A helical minibinder against a SUKH-1 family protein

The binder covered a patch of helices and loops on an SMI1/KNR4 family (SUKH-1) protein from Selenomonas ruminantium, where aromatic and other hydrophobic side chains lay beside charged ones. All structures and binding changes came from computational modelling of the interface, and none was measured.

Target sequence: MNYMELLDVNNGISDDVITAVEKEMKIKFPKEYRDFMLKYNGCEGEIGQLSYISMWKIEELEELNKSYSVEEFTPNFVYFGSDGGDMAYAFDFSAGEVSYIEFPFMSIDESDKEVLGATLDEFFMTLYKRR

Starting binder, 74 residues: MNKELVKRAAKVKDDEEEQEAIEEAGAAINEELVEAFADAVLNGDDGLEEVLDEFSDEELQALYRETLRTLRAR

Co-folded model of the target and the binder:
């Protein structure tokens, strides 16, 4: 899909950095996210007609998840970006396969999530298609 | 209110000196203020947004965390 044409992207990051972040955060990133970050270490911009995405640099994830106390309030989630407003974009590790979700920064109830995709492409496409 | 609180809560660096400042701010946060913010969040009320200008980023990160703790306790 061509949604990447509209986004400002960063240079990719090395596999070693991604692995180090996985060790520090004690998680395993989904393969599609890892492959994306090897090419583009985060991105930012308008996507579709109604959505904005800020996908954070991987080396910022641990600090940002601590700042938002994510482990304390929603331990099954790891935030990886935001809509520039009230909504975080996150991985949901509660099931056997990781999903990509949208979740309010000011919520403590995991059921407030909206599932956006099972893959990173589906995640971007869902945001791109919003009316 | 939510956007500004969320935005500023993330500006605090995660180092030892900054963490001590956040702990001190958390201990000093007025319980009545935290309850008011929790109520505002539940009701979707932005009436306290102007109050945020009176606080440092460390205080806002502590306020964010204490507000969420209060919401969870309810």
């Amino acid at each position: 899909m061509n949604y990447m044409e509209l986004l400002d992207v960063n240079n990719g990051i090395s596999d070693d950095v991604i692995t180090a972040v996985e060790k520090e955060m004690k998680i395993k990133f989904p393969k599609e996210y890892r492959d994306f970050m090897l090419k583009y270490n985060g991105c930012e911009g308008e996507i579709g007609q109604l959505s904005y995405i800020s996908m954070w640099k991987i080396e910022e994830l641990e600090e940002l998840n601590k700042s938002y106390s994510v482990e304390e309030f929603t331990p099954n989630f790891v935030y990886f970006g935001s809509d520039g407003g009230d909504m975080a974009y996150a991985f949901d590790f509660s099931a056997g396969e990781v999903s990509y979700i949208e979740f309010p920064f000011m919520s403590i109830d995991e059921s407030d999530k909206e599932v956006l995709g099972a893959t990173l492409d589906e995640f971007f496409m869902t945001l791109y298609k919003r009316r | 209110m939510n956007k500004e609180l969320v935005k500023r809560a993330a500006k605090v660096k995660d180092d030892e000196e900054e963490q001590e400042a956040i702990e001190e701010a958390g201990a000093a946060i007025n319980e009545e203020l935290v309850e008011a913010f929790a109520d505002a969040v539940l009701n979707g009320d932005d009436g306290l947004e102007e109050v945020l200008d009176e606080f440092s980023d460390e205080e806002l990160q502590a306020l964010y965390r204490e507000t969420l703790r209060t919401l969870r306790a309810r």

Binder helices 1 and 5 met target Tyr68, Phe73, Phe105 and Met106, with salt bridges nearby to target Lys66 and Glu72. Each variant was built on the best design so far, called the template.

Relative to the template, p.Tyr64Leu/p.Leu68Glu weakened the predicted association. In helix 5, binder Tyr64 had rested against target Tyr68, Phe105 and Met106, hydrogen-bonding to the Phe105 backbone, while binder Leu68 touched target Phe73, Met106 and Ile108. The variant could not be placed reliably; losing the tyrosine or burying a carboxylate might have been responsible.

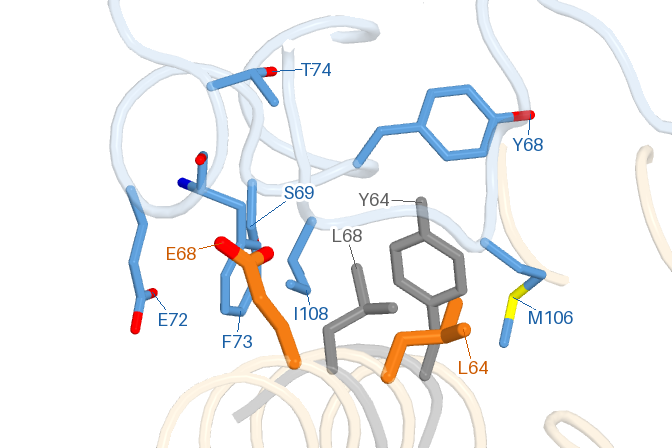
The p.Tyr64Leu/p.Leu68Glu variant on the earlier pose near target Tyr68, Phe73 and Met106, with old side chains gray, new ones orange and target residues blue. In every panel, a dashed line is a polar contact in that particular model; a bond that most other predictions lack is treated as absent in the text.

With p.Tyr64Val/p.Arg69Val, the template was predicted to be much the better binder. Binder Arg69, also in helix 5, had paired with target Glu72 and leaned on Phe73. No dependable pose emerged, and two short valines probably replaced neither the ring nor the charge.

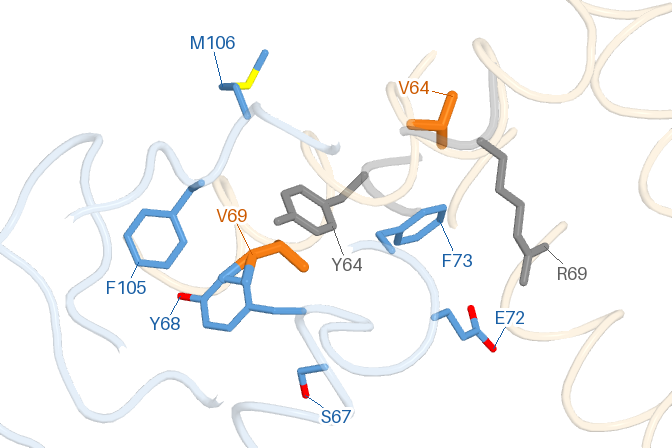
Mutations p.Tyr64Val/p.Arg69Val near target Tyr68, Glu72, Phe73 and Phe105.

Carrying p.Val12Ala, the binder formed a weaker modelled interaction. Its loop residue Val12 had only grazed target Glu63 and Ser67, and alanine made no lasting contact. Binder Asp14 also lost its hold on target Glu63 and Lys66, suggesting that the valine helped position the loop.

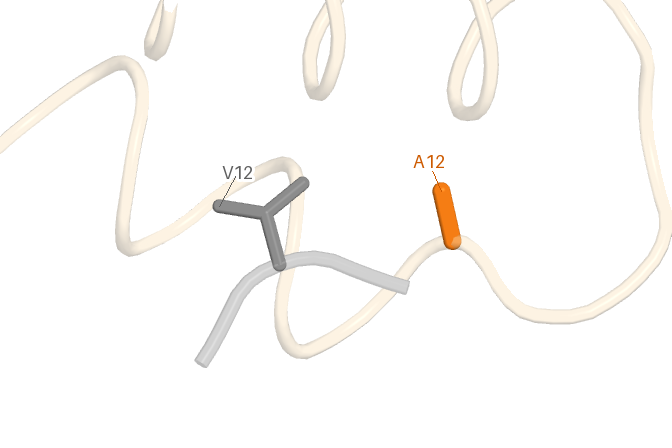
Mutation p.Val12Ala, with the old binder laid onto the new pose.

Carrying p.Val12Ala/p.Arg72Phe, the binder was expected to attach far less firmly. Its Arg72, in helix 5, had touched target Phe73 and held Glu72 by a salt bridge and a backbone hydrogen bond. The pose became uncertain. Since p.Val12Ala alone had cost less, replacing the arginine probably added to the damage.

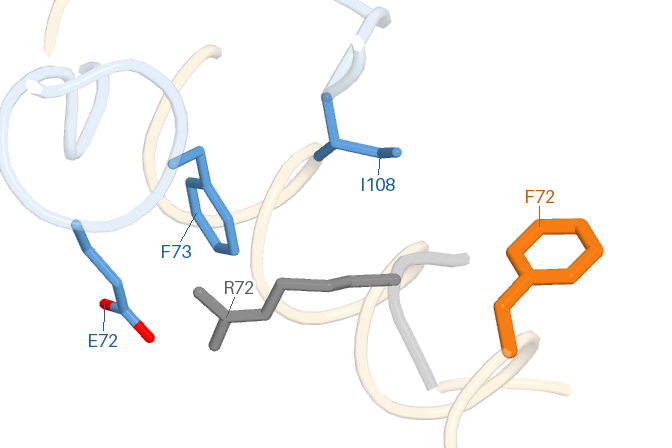
Mutation p.Arg72Phe on the earlier pose, near target Glu72, Phe73 and Ile108.

Relative to the template, p.Val6Ile/p.Tyr64Phe greatly weakened the computed association. Binder Val6, in helix 1, had nestled against target Tyr68, Phe105 and Met106. Although the changes added just a carbon and removed a hydroxyl, no reliable pose remained. Crowding or the missing tyrosine hydrogen bond could have explained it.

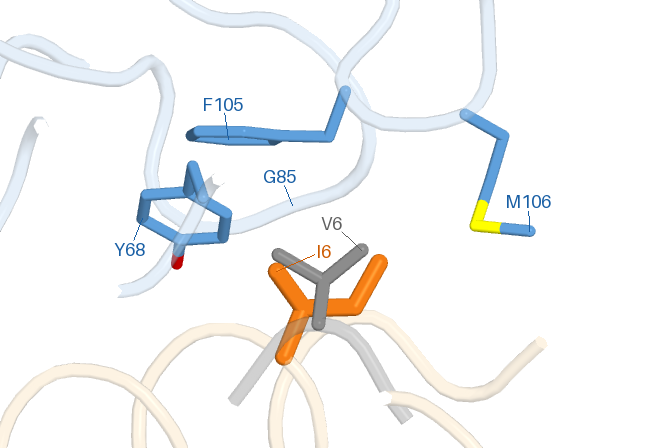
Mutation p.Val6Ile near target Tyr68, Phe105 and Met106.

With p.Asp14Gly/p.Arg65Met, the template was predicted to stay the better binder. Glycine gave up the loop's salt bridge to target Lys66, and binder residue 65, in helix 5, moved from target Phe73 to Ser69. New hydrogen bonds from binder Val12 and Gln61 to target Ser67 apparently did not compensate.

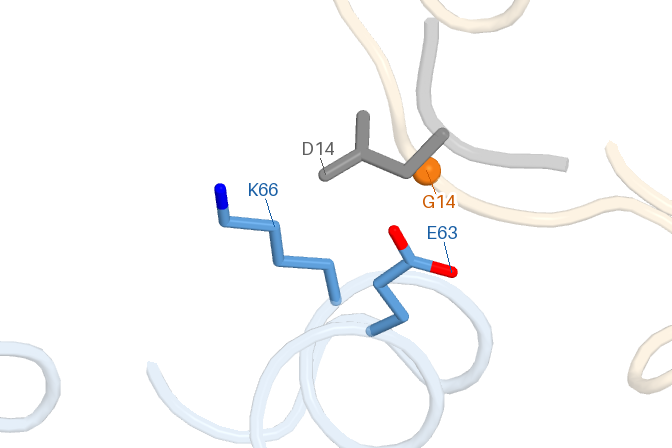
Mutation p.Asp14Gly near target Glu63 and Lys66.

Carrying p.Asp14Met, the binder formed a stronger predicted interaction, and this variant became the template. Methionine also gave up the salt bridge, but lay along target Glu63, Lys66 and Ser67, with a backbone hydrogen bond to Glu63. Binder Gln61 gained hydrogen bonds to target Ser67, while binder Lys3 lost one to target Asp86. Covering this edge seemed worth more than an exposed charge pair.

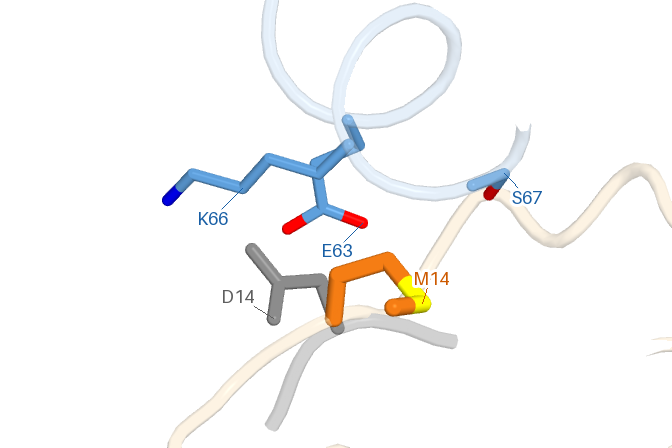
Mutation p.Asp14Met near target Glu63, Lys66 and Ser67.

Carrying p.Lys11Phe/p.Lys13Ala, the binder was expected to attach less firmly. Of its two lysines, at the end of helix 1 and in the loop, only Lys13 had brushed target Glu63, and neither replacement made steady contact. Yet the pose shifted: binder Asn2 and Lys3 let go, while Leu5, Arg8 and Ala9 found new partners. The effect was probably indirect.

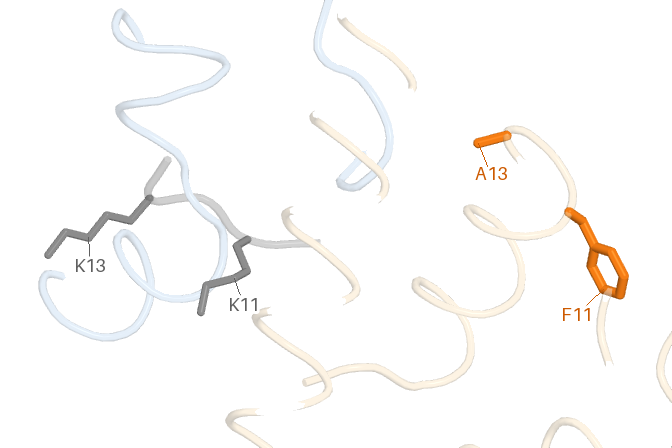
Mutations p.Lys11Phe/p.Lys13Ala, with the old binder laid onto the new pose.

Relative to the template, p.Met14His/p.Val41Leu sharply weakened the modelled association. Binder Val41, in helix 3, had touched target Met106, and Met14 had covered the edge around target Glu63. A stiffer polar ring or a larger leucine might have fitted poorly, but no trustworthy pose was available to tell.

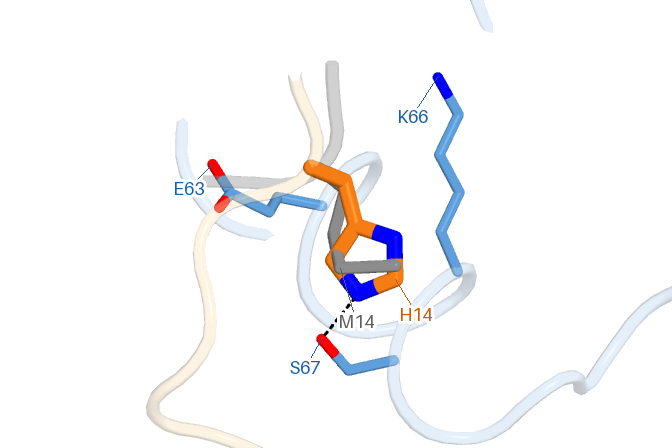
Mutation p.Met14His near target Glu63, Lys66 and Ser67.

With p.Ala9Val/p.Leu68Lys, the template was predicted to be outperformed, and both mutations were kept. In helix 1, valine packed against target Ser67 and Tyr68, which alanine had scarcely reached. Binder Lys68 retained leucine's contacts with target Phe73, Met106 and Ile108 and added a hydrogen bond to the Phe105 backbone. Lysine offers a greasy stem with a donor at its tip, though either mutation could have supplied the gain.

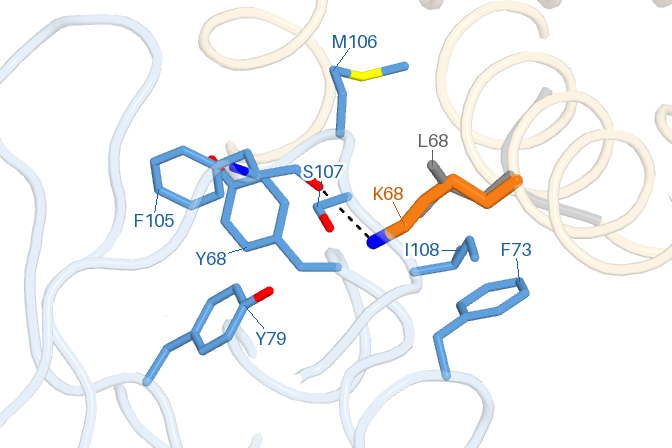
Mutation p.Leu68Lys near target Phe73, Phe105, Met106 and Ile108.

Carrying p.Tyr64Phe/p.Arg65Glu, the binder formed a far weaker computed interaction and had no convincing pose. Phenylalanine could not donate the hydrogen bond to target Phe105. Glutamate replaced an arginine lying on target Phe73 and might have been repelled by target Glu72.

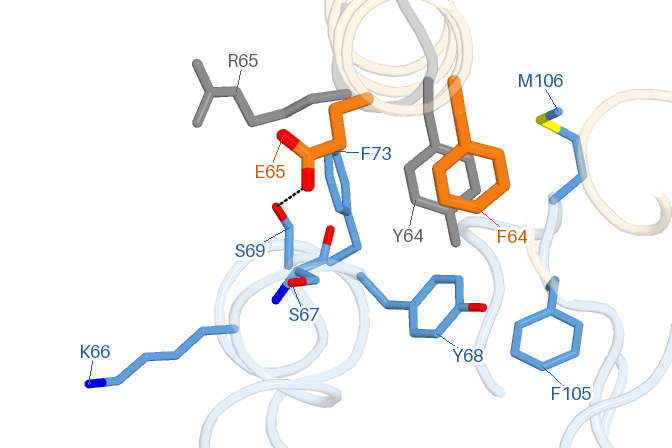
Mutations p.Tyr64Phe/p.Arg65Glu near target Tyr68, Phe73 and Phe105.

Carrying p.Asp15Ser/p.Gln19Glu, the binder was expected to attach more firmly, and it became the template. Its loop position 15 made no steady contact before or after, and position 19, in helix 2, lost a faint one with target Lys66. The contacts did not explain the gain.

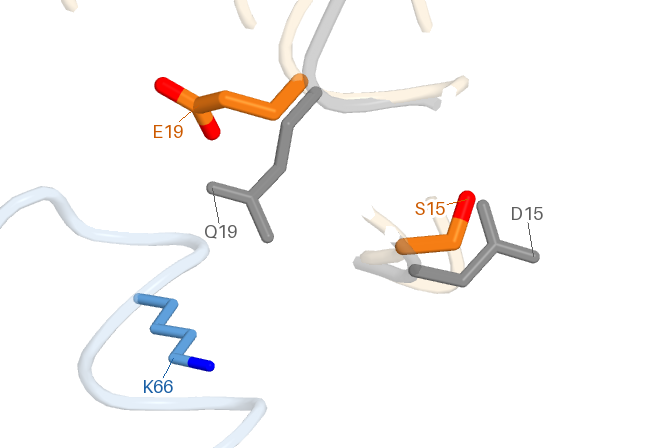
Mutations p.Asp15Ser/p.Gln19Glu near target Lys66.

Relative to the template, p.Lys3Tyr/p.Lys13Arg weakened the predicted association. In helix 1, binder Lys3 had touched target Gly85; tyrosine kept that contact and added hydrogen bonds to Gly84 and Asp86. Binder Arg13 merely skimmed target Glu63, as lysine had. The added contacts left the loss unexplained.

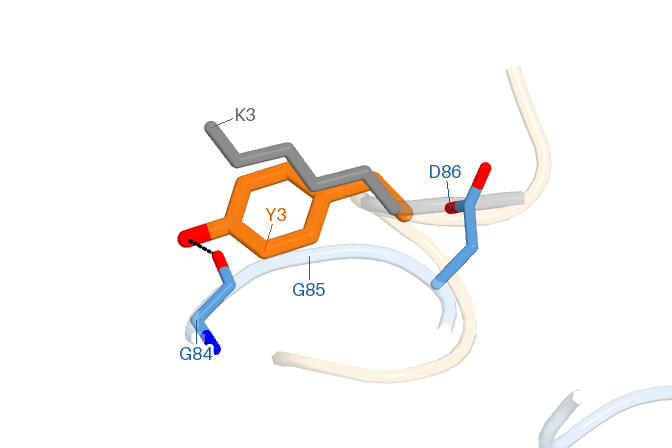
Mutation p.Lys3Tyr near target Gly84, Gly85 and Asp86.

With p.Val34Ile/p.Gln61Val, the template was predicted to be surpassed, and both mutations were carried forward. Binder position 34, in helix 3, stayed off the interface. In helix 5, valine surrendered glutamine's hydrogen bond to the target Ser67 backbone, while binder Arg65 gained one to the target Lys66 backbone. Better packing within the binder was one possible cause.

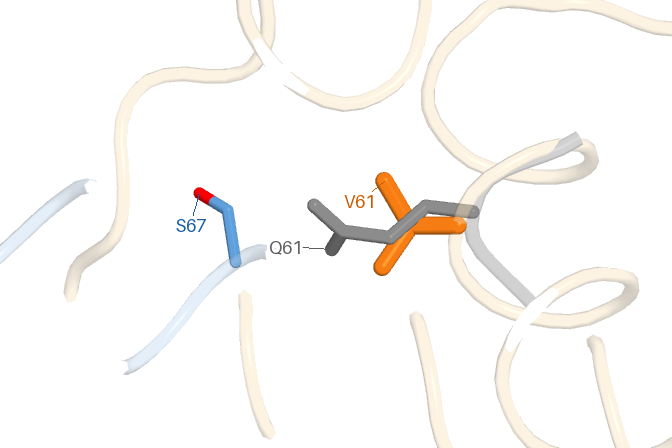
Mutation p.Gln61Val near target Ser67.

Carrying p.Tyr64Phe/p.Lys68Leu, the binder formed a much weaker modelled interaction. Both new side chains kept their predecessors' hydrophobic contacts, but the hydrogen bonds to the backbone of target Phe105 and, by now, Ser107 disappeared, and helix 1 rearranged its contacts. This suggested that packing alone was insufficient here.

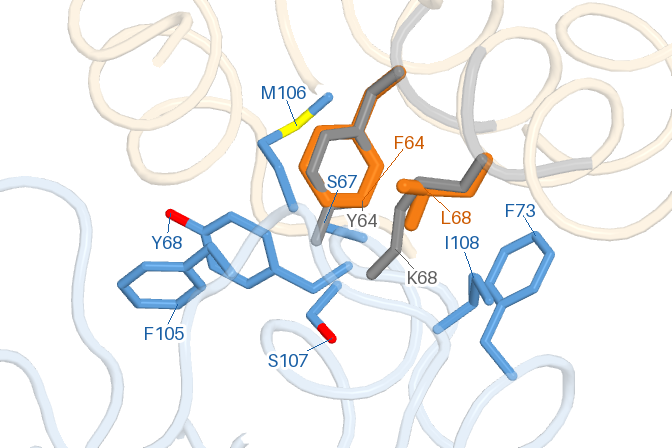
Mutations p.Tyr64Phe/p.Lys68Leu near target Phe105, Met106 and Ser107.

Carrying p.Val6Asp/p.Val41Leu, the binder was expected to attach less firmly. Its Leu41 still touched target Met106. Aspartate traded valine's packing on target Tyr68 and Phe105 for hydrogen bonds to Trp56 and Tyr68, and binder Asn2 and Leu5 left target Met106. A charge probably suited this aromatic site poorly, although the leucine might have contributed.

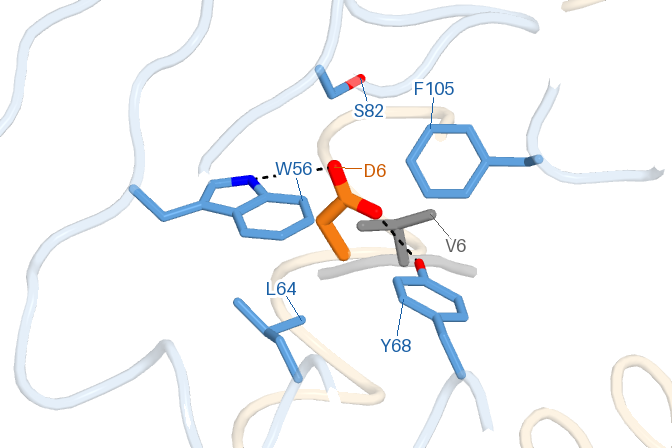
Mutation p.Val6Asp near target Trp56, Tyr68 and Phe105, with the old binder laid onto the new pose.

The best design combined p.Ala9Val/p.Asp14Met/p.Asp15Ser/p.Gln19Glu/p.Val34Ile/p.Gln61Val/p.Leu68Lys. It had a confidently modelled interface and was predicted to bind far better than the start.

Final binder: MNKELVKRVAKVKMSEEEEEAIEEAGAAINEELIEAFADAVLNGDDGLEEVLDEFSDEELVALYRETKRTLRAR

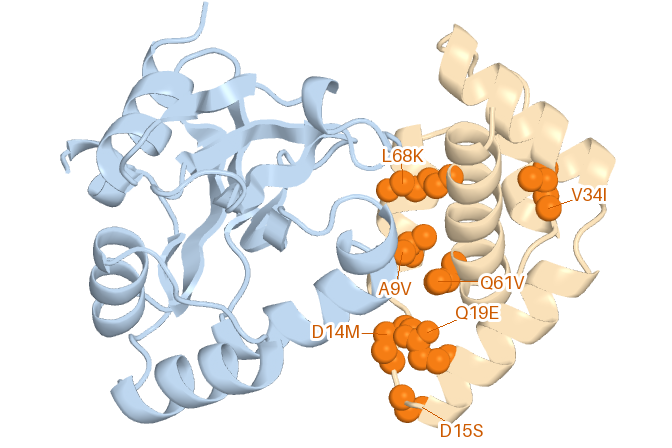
The final complex, with the target pale blue, the binder pale orange and the changed side chains as orange spheres.

The predictions favored binder side chains that both covered the hydrophobic patch around target Phe105 and Met106 and donated hydrogen bonds to its backbone: tyrosine at 64 and lysine at 68. Every variant lacking Tyr64 fared worse, though each carried a second mutation. The favored binder also had valines at 6 and 9 against target Tyr68, valine at 41 against target Met106, and arginines at 69 and 72 facing target Glu72 and Phe73. In the binder loop, single mutations supported valine at 12 and methionine at 14.

On the evidence of paired mutations, the predictions argued against acidic residues at binder positions 6, 65 and 68, leucine at 41, replacing Lys11 and Lys13, and trading the hydrogen-bond donors at 64, 68, 69 and 72 for purely hydrophobic side chains.